User: A binder for this site has to bury a greasy strand edge (I27, L28, I36, I98) while also dealing with the lysines around it, K2, K6, K30, K35 and K100. The target is a thioesterase domain-containing protein from Bacteroidota: MKNHFKKLEEMYLKANINSIVFDSSTILIKEGEAKISLNVSEKYFHALGAIHGCVYFKLLDDAAYFSVSSIVKDYFILTTSFQINILKPVKRGQIHAIGKVKFSSKNLFTAQSSLFNEQGVEVAFGTGNFVLSKSELTKNIGY
The starting template is an antibody Fv, with heavy chain H: and light chain L:, each numbered sequentially: VH: QVQLQQPGAEVVKPGASVRLSCKASGYIFTYYEINWVKQRPGQGLEWIGNIVPKYGTTNHNEKFKSKATLTADTSSSTAYMQLSSLTSDDSAVYYCARGLGLYDFLGYWGQGTTLTVSS VL: DVQMTQSPASLSVSVGETVTITCRASENLLKNLAWYQQKQGKSPQLLVYAISRLAAGVPSRFSGSGSGTQYSLKINSLQSEDFGSYYCQHATADSVTFGSGTKLEIK

In silico complex, binder last:
């Protein structure tokens, strides 16, 4: 289990979107739970000077996704739907997401996630549905 | 601003128990883990464990699993560490600390409580 | 069960010198590596986190680097307020480990 979590963390950090675009990202995984952080940067801003909605989604989906992936051995999972509620703008500081598995079966999974600002205020939350894929977790993809 | 307040000193007798407190302010207490760290005179830092106040779940350094009991009172925003069966080896400064975010990069520290176990 | 060894254990240096402190780990730490400064009689203070990011208010003469199993803290143009003890630290989801410490002394 702990070897699986470390491999997933490494896979996350090696993925180009996280290493290049969201390069301040960090991740910690345990069974059924993932924690992800990001330092807010102006490169993530929309025209009114706060993080774009896609940043909320990215962090919420990733945290929920990896909470599910922590309990799924050998195979990559896929997000099939994700519903998001954006509550507050974010303009600065470190933000962090917590994802937790809520339902698991052989092929179908549901997880929830929350995004918090540096003061611990929830700024967004969401619920995602995921399915098992046929793609294996291998070293080629950073696992 | 984030503050963690600890009593400055405690003096206790061998064999007794003591409960050390860490009162938090300036943030939403239930959200962040509270970590406890021991430092004997002239020595390095030694992690004892942490607690998630919302759920009361804990992680411990194996060395302290039977020595330290971690609790939290969300209504008073206070974390507690009870040390049992005290010996002179327990004489140390005990810090509480909170992560910078969800990491255990400890961005905020209490001033520490100096515990003296003395006959 | 990560083991972390710092070198040197102690170091005597003069104001204005450049200092490098090393932390070696028994396994890859990924981004989960921090450095703390502790002045005598004071609480530790976070100096660097996520290998190379400076904590708020930390002067730019401090820098962190490294990857894999070896990490370094560098202090350029040492100031008198920089003397004290330095610790590296690693965390997982359920544990925290501090390095053995480096004492930085004047002269």
């Amino acid at each position: 289990m702990k070897n699986h979590f470390k491999k997933l963390e490494e896979m996350y950090l090696k993925a180009n979107i996280n290493s290049i675009v969201f390069d301040s990202s960090t991740i910690l995984i345990k069974e059924g739970e993932a924690k992800i952080s990001l330092n807010v940067s102006e490169k993530y801003f929309h025209a009114l000077g706060a993080i774009h909605g896609c940043v909320y989604f990215k962090l919420l989906d990733d945290a929920a996704y990896f909470s599910v992936s922590s309990i799924v051995k050998d195979y990559f999972i896929l997000t099939t739907s994700f519903q998001i509620n954006i509550l507050k703008p974010v303009k600065r500081g470190q933000i962090h997401a917590i994802g937790k598995v809520k339902f698991s079966s052989k092929n179908l999974f549901t997880a929830q996630s929350s995004l918090f600002n540096e003061q611990g205020v929830e700024v967004a939350f969401g619920t995602g549905n995921f399915v098992l894929s046929k793609s294996e977790l291998t070293k080629n993809i950073g696992y | 601003q984030v503050q963690l307040q600890q009593p400055g000193a405690e003096v206790v007798k061998p064999g007794a128990s003591v409960r050390l407190s860490c009162k938090a302010s300036g943030y939403i207490f239930t959200y962040y883990e509270i970590n406890w760290v021991k430092q004997r005179p002239g020595q390095g830092l030694e992690w004892i464990g942490n607690i998630v106040p919302k759920y009361g779940t804990t992680n411990h350094n194996e060395k302290f699993k039977s020595k330290a009991t971690l609790t939290a009172d969300t209504s008073s925003s206070t974390a507690y560490m009870q040390l049992s069966s005290l010996t002179s080896d327990d004489s140390a400064v005990y810090y509480c600390a909170r992560g910078l975010g969800l990491y255990d990069f400890l961005g905020y520290w209490g001033q520490g409580t100096t515990l003296t176990v003395s006959s | 069960d990560v083991q972390m060894t710092q070198s040197p254990a102690s170091l005597s240096v003069s104001v204005g010198e450049t200092v490098t402190i090393t932390c070696r780990a028994s396994e890859n730490l990924l981004k989960n590596l921090a450095w703390y400064q502790q002045k005598q009689g004071k609480s530790p203070q976070l100096l660097v986190y996520a290998i190379s990011r400076l904590a708020a208010g930390v002067p730019s003469r401090f820098s962190g680097s490294g990857s894999g199993t070896q990490y370094s803290l560098k202090i350029n143009s040492l100031q008198s307020e920089d003397f004290g003890s330095y610790y590296c630290q690693h965390a997982t989801a359920d544990s925290v480990t501090f390095g053995s410490g480096t004492k930085l002394e004047i002269k």
Residues without a prefix belong to the target. How far can the answers be trusted?

Model: They are computed throughout: neither the structures nor the direction of any binding change has been checked by measurement. The template is always the best design so far, and a substitution stays only if it is predicted to improve on it.

User: Start with the heavy chain's third loop, CDR-H3. Does H:L100->S gain or lose affinity?

Model: It loses affinity, by a large predicted margin, so L100 stays. In the template H:L100 only grazes Q94, and the model cannot place S100 with confidence. Swapping a greasy side chain for a small polar one may unsettle the loop, but so slight a contact doesn't explain so large a loss.

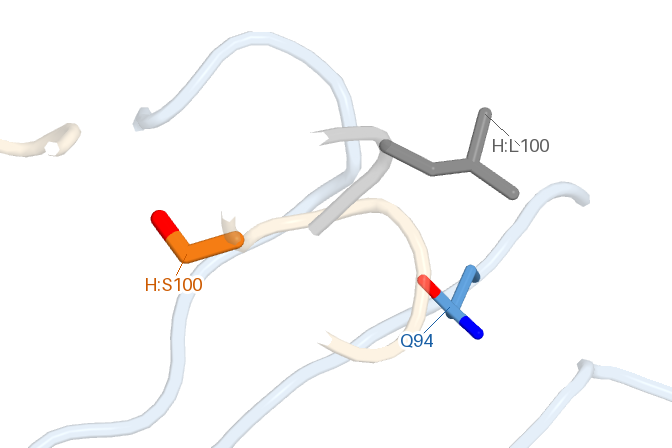
H:L100->S near Q94, with the variant laid onto the earlier design's pose; old side chain gray, new one orange, target blue. These views use one predicted model apiece and draw its polar contacts as dashes; the text goes by what most predictions agree on, which may be fewer bonds.

User: In the same loop, is H:Y103->F an improvement in binding?

Model: Yes, a large one by prediction, and F103 joins the template. H:Y103 hydrogen-bonds to T26 and its backbone and lies against T26, L28 and S37. F103 gives up those bonds and packs against K35, I36, H96 and I98 instead. A likely reason is that a ring without a hydroxyl is more at home in a greasy setting.

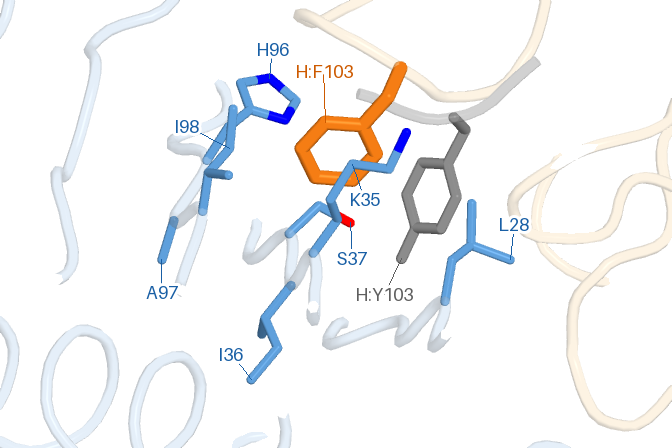
H:Y103->F among L28, K35, I36, S37, H96, A97 and I98.

User: Now three together: H:Y27->W and H:Y31->G in CDR-H1, with L:K31->R in CDR-L1. Can the trio out-bind the template?

Model: No, it is predicted to fall far short, and the template stands. L:R31 keeps all of K31's contacts: L13, plus hydrogen bonds to the backbone of D23 and S25. H:W27 only brushes Q119. H:G31 loses Y31's packing on F116, as expected without a side chain, while H:F103 lets go of H96 and I98. The round can't say which substitution is to blame.

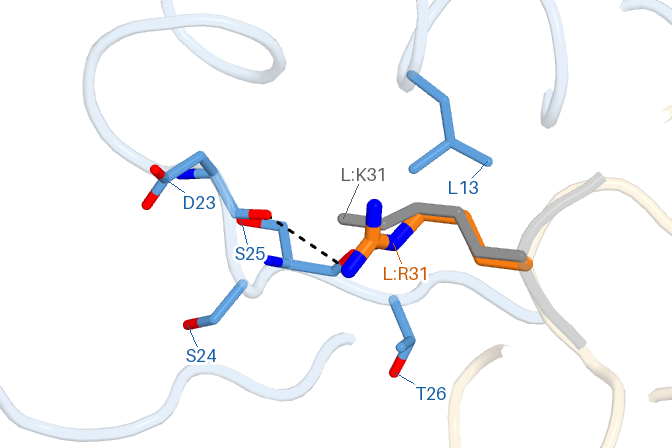
L:K31->R beside L13, D23, S24, S25 and T26.

User: How does H:F103->D with L:K31->F fare? One puts an acid where the ring was, the other a ring where the lysine was.

Model: Much worse, in the model's estimate; neither is kept. Neither new side chain gets a reliable placement, so F103's packing and K31's hydrogen bonds are both in doubt. An acid might have been expected to pair with K35, yet a charge probably sits poorly among I36 and I98. The two changes aren't separated.

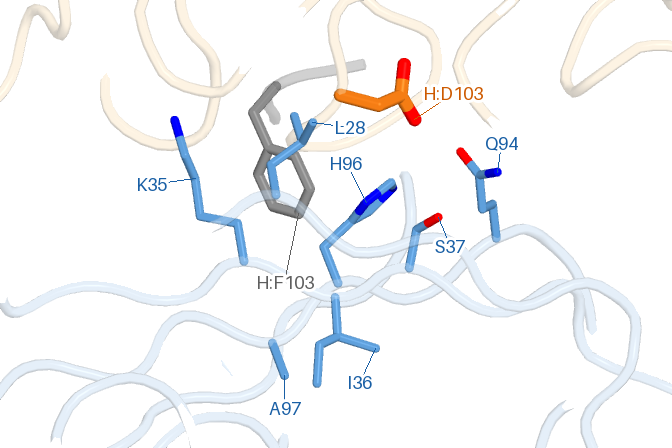
H:F103->D near L28, K35, I36, S37, Q94, H96 and A97, with the variant laid onto the earlier design's pose.

User: Tell me plainly whether H:I28->V, a small trim in CDR-H1, helps or harms.

Model: Neither, really: predicted binding is about the same, so I28 stays. Both residues share a backbone-to-backbone hydrogen bond with Q119, and V28 also packs on G120. The side chains are alike in character, which fits the even result.

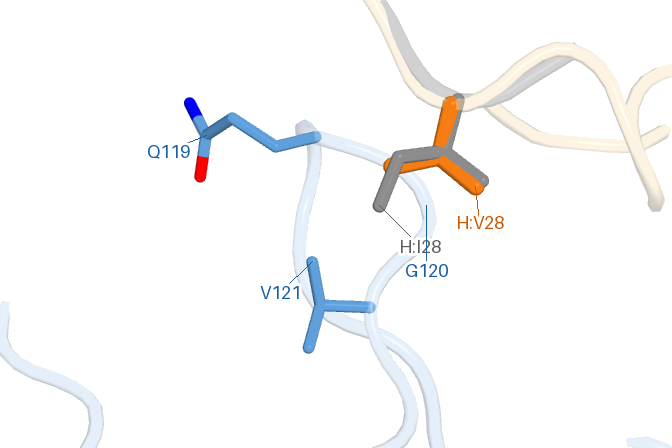
H:I28->V beside Q119, G120 and V121.

User: On the light chain, does L:L30->P in CDR-L1 with L:H90->G in CDR-L3 gain or lose affinity?

Model: It is expected to lose affinity, and the template is unchanged. L:L30 packs on K6, E9, E10 and L13; P30 keeps only K6 and E10. L:H90 merely grazes K6, and G90 touches nothing steadily. Less greasy contact at position 30 is a plausible cause, though the pair was tried only together.

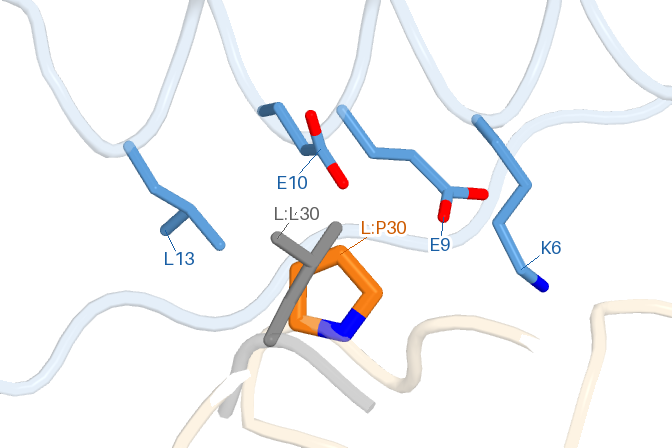
L:L30->P facing K6, E9, E10 and L13.

User: Is H:E33->R in CDR-H1, paired with L:Y49->H in the framework, an improvement?

Model: No, a severe regression by prediction, and both are dropped. H:E33 forms a salt bridge with K35; R33 sets a second positive charge close to that lysine, and like charges repel. L:Y49 grazes N39, while H49 grazes Q94. The charge clash is the likelier culprit, but the round doesn't isolate it.

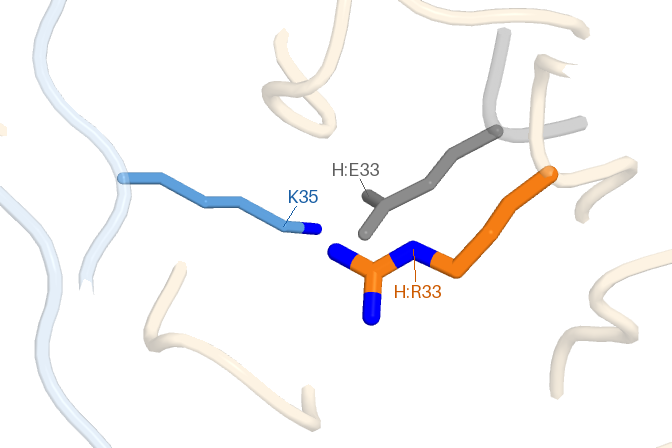
H:E33->R opposite K35.

User: Can H:L100->V and H:D104->L in CDR-H3, with L:A93->V in CDR-L3, out-bind the template?

Model: No, the prediction puts the trio far behind, and none is kept. H:D104 hydrogen-bonds to Q94, which leucine's side chain cannot do. L:A93 nestles against L28, I29 and K30. None of the three new side chains is placed with confidence, so the blame can't be divided.

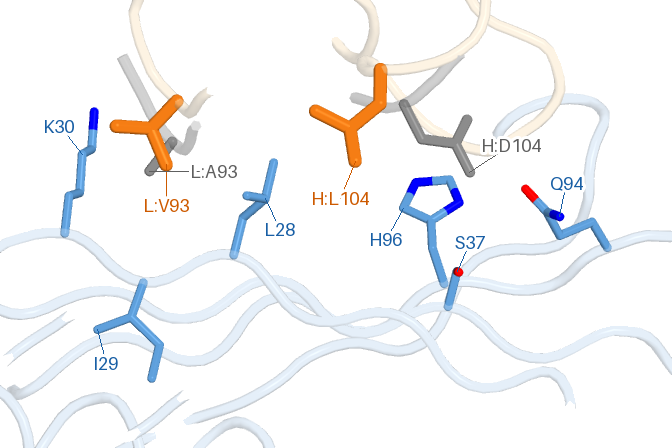
H:D104->L and L:A93->V near L28, I29, K30, S37, Q94 and H96.

User: How does H:L102->Q, also in CDR-H3, fare on its own?

Model: Far worse, according to the model, so L102 remains. It packs on H96 and F116, and Q102 has no dependable position there. Glutamine is about as large but polar, so the site probably wants grease here, not just bulk.

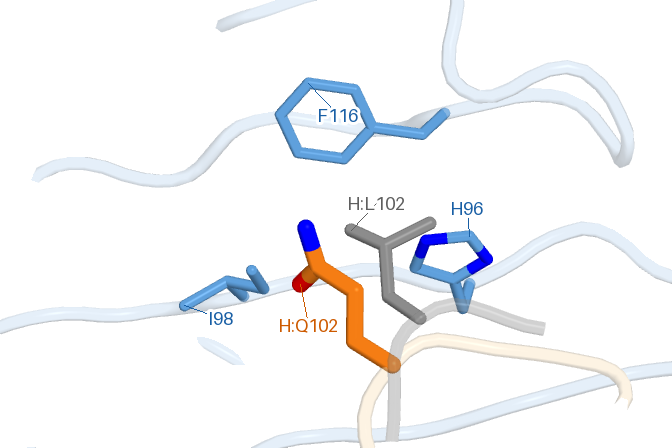
H:L102->Q near H96, I98 and F116.

User: H:Y32->F in CDR-H1 comes with L:N32->H in CDR-L1. Help or harm?

Model: Help: the pair is predicted to bind better, and both enter the template. H:F32 gives up Y32's hydrogen bonds to the backbone of E118 and G120 but still packs on Q119 and G120. L:N32 only skims E9, I27 and L28, whereas H32 packs on T26 and L28 and hydrogen-bonds to the backbone of I27. Those new light-chain contacts may outweigh the lost bonds, but the pair shares the credit.

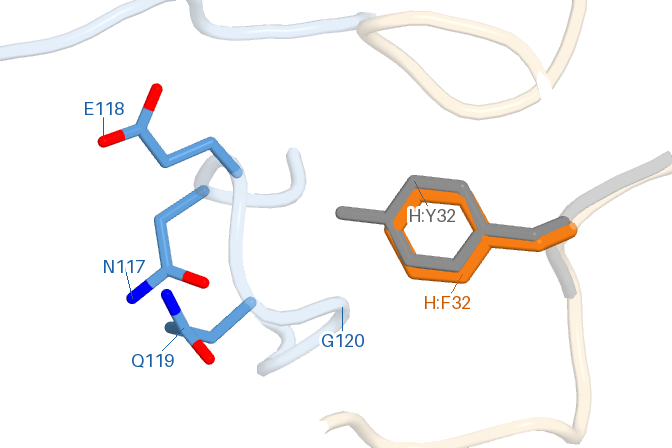
H:Y32->F along N117, E118, Q119 and G120.

User: Against that updated template, does H:F103->R with L:L30->I and L:R53->S (CDR-L2) gain or lose affinity?

Model: It loses a great deal of predicted affinity; the template holds. H:R103 has no steady contact where F103 packed on K35, I36, H96 and I98, and a positive charge beside K35 is a poor match. L:I30 still packs on K6, E9 and E10, but L:S53 loses R53's contact with S24. The arginine looks most costly, though that is unproven.

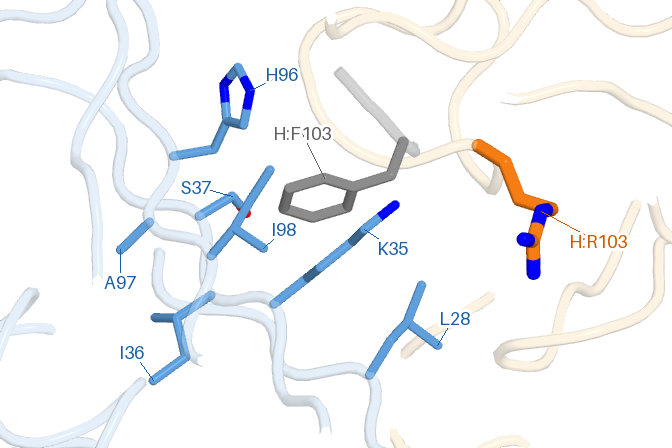
H:F103->R among L28, K35, I36, S37, H96, A97 and I98.

User: Is the trio H:Y27->R, H:I28->L and L:R53->L an improvement?

Model: No, a marked regression in the predictions, and all three are discarded. H:L28 loses I28's backbone hydrogen bond with Q119 and its packing on G120 and V121. H:R27 grazes Q119 just as Y27 did, and L:L53 touches S24 only lightly. The lost contacts at H:28 fit the result, without proving which change drives it.

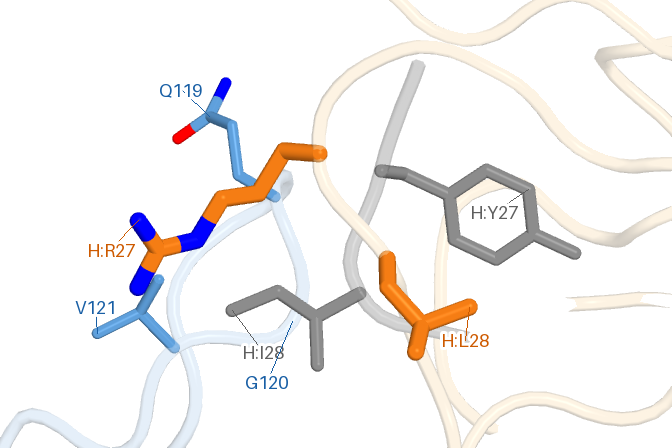
H:Y27->R and H:I28->L beside Q119, G120 and V121.

User: Can H:E33->D, the same charge on a shorter side chain, out-bind the template?

Model: No, it roughly ties by prediction, so E33 stays. D33 barely reaches K35, where E33 makes a salt bridge. That contact alone would suggest a loss; perhaps keeping a negative charge near the lysine is enough.

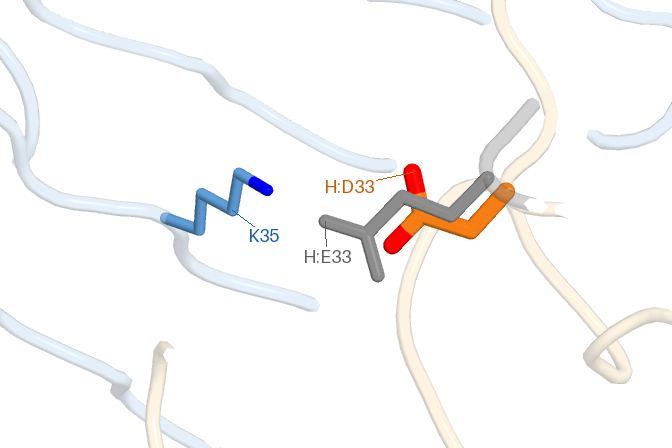
H:E33->D opposite K35.

User: How does H:F32->Y fare, alongside L:L30->I and L:K31->S?

Model: Much worse in the model's view, and nothing is carried forward. None of the three new side chains has a trustworthy placement. In the template, L:K31 packs on L13 and T26 and hydrogen-bonds to the backbone of D23 and S25; serine is too short to replace all that. Whether restoring the tyrosine hurts is left open.

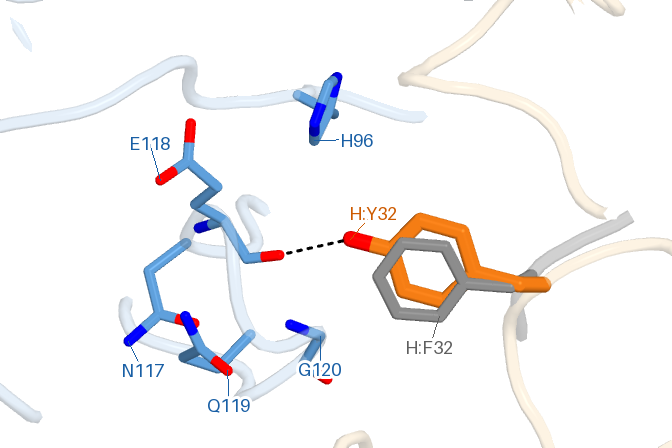
H:F32->Y near H96, N117, E118, Q119 and G120.

User: H:I28->V returns, now with H:Y31->T in CDR-H1 and L:T92->S in CDR-L3. Does it help or harm?

Model: It helps: the trio is predicted to bind better and becomes part of the template. H:V28 keeps I28's contacts with Q119, G120 and V121. H:Y31 packs on F116; T31 does too, and adds G120 along with a hydrogen bond to its backbone. L:S92, like T92, just grazes L28. T31 shows the clearest gain in contacts, but no single change can claim the result.

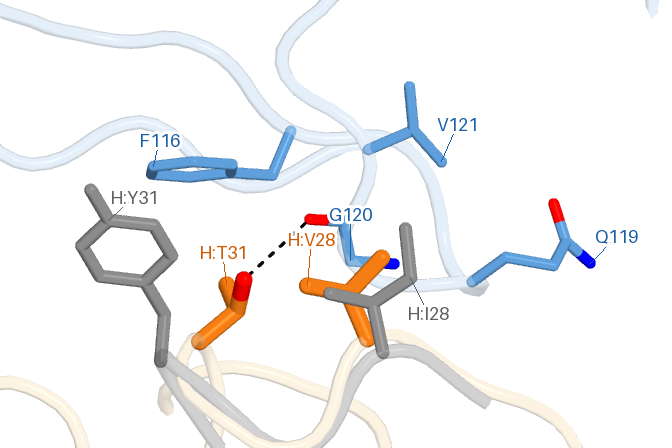
H:I28->V and H:Y31->T beside F116, Q119, G120 and V121.

User: Back to H:L100, this time as H:L100->P. Does it gain or lose affinity?

Model: It loses affinity, by a plain predicted margin, and L100 stays. P100 gains a backbone hydrogen bond to H96, but H:L102 loses its own to K35 and H:F103 no longer packs on I27. Proline's rigidity may disturb its neighbours in the loop.

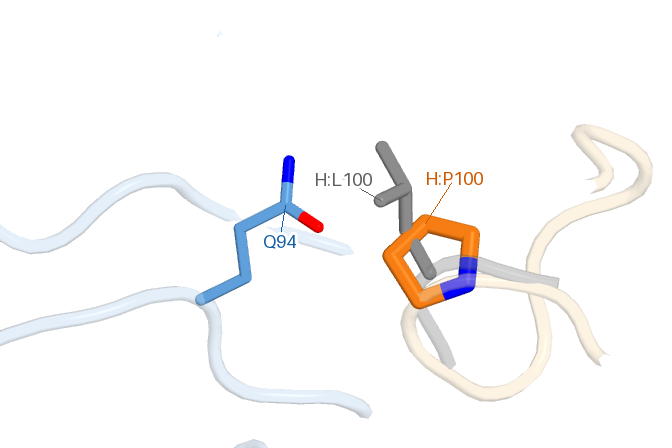
H:L100->P near Q94.

User: Which design is best overall, then?

Model: The template from the H:V28, H:T31 and L:S92 round, which also carries H:F103, H:F32 and L:H32. It is predicted to bind far better than the start: VH: QVQLQQPGAEVVKPGASVRLSCKASGYVFTTFEINWVKQRPGQGLEWIGNIVPKYGTTNHNEKFKSKATLTADTSSSTAYMQLSSLTSDDSAVYYCARGLGLFDFLGYWGQGTTLTVSS VL: DVQMTQSPASLSVSVGETVTITCRASENLLKHLAWYQQKQGKSPQLLVYAISRLAAGVPSRFSGSGSGTQYSLKINSLQSEDFGSYYCQHASADSVTFGSGTKLEIK

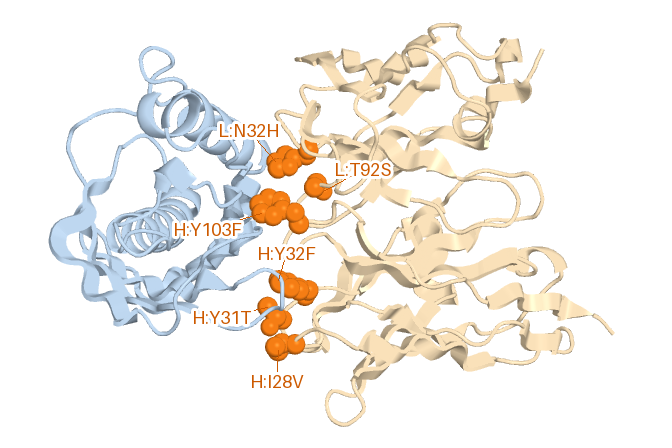
The whole final complex, target pale blue and binder pale orange, with the changed side chains as orange spheres.

User: So what does this target want from a binder?

Model: The predictions favor a greasy CDR-H3. At H:103 they prefer phenylalanine to tyrosine, and the acid and the arginine appear only in losing combinations. H:102 wants leucine rather than polar glutamine. H:100 also favors leucine: serine and proline each lose alone, and valine loses in company.

Facing K35, H:33 should carry an acid, glutamate or aspartate; avoid arginine there, though it was tested only in a pair. At H:28, valine or isoleucine suits the Q119 to V121 stretch, while leucine appears only in a losing trio. H:F32, H:T31 and L:H32 are promising, but each arrived with partners.

On the light chain, keep L:K31 and L:L30, whose replacements all sit in losing combinations. L:E27 and L:D94, never varied, form salt bridges with K6 and K2 and are sensible to retain. Above all, avoid placing polar or charged side chains against the greasy strands, or positive ones against the lysines.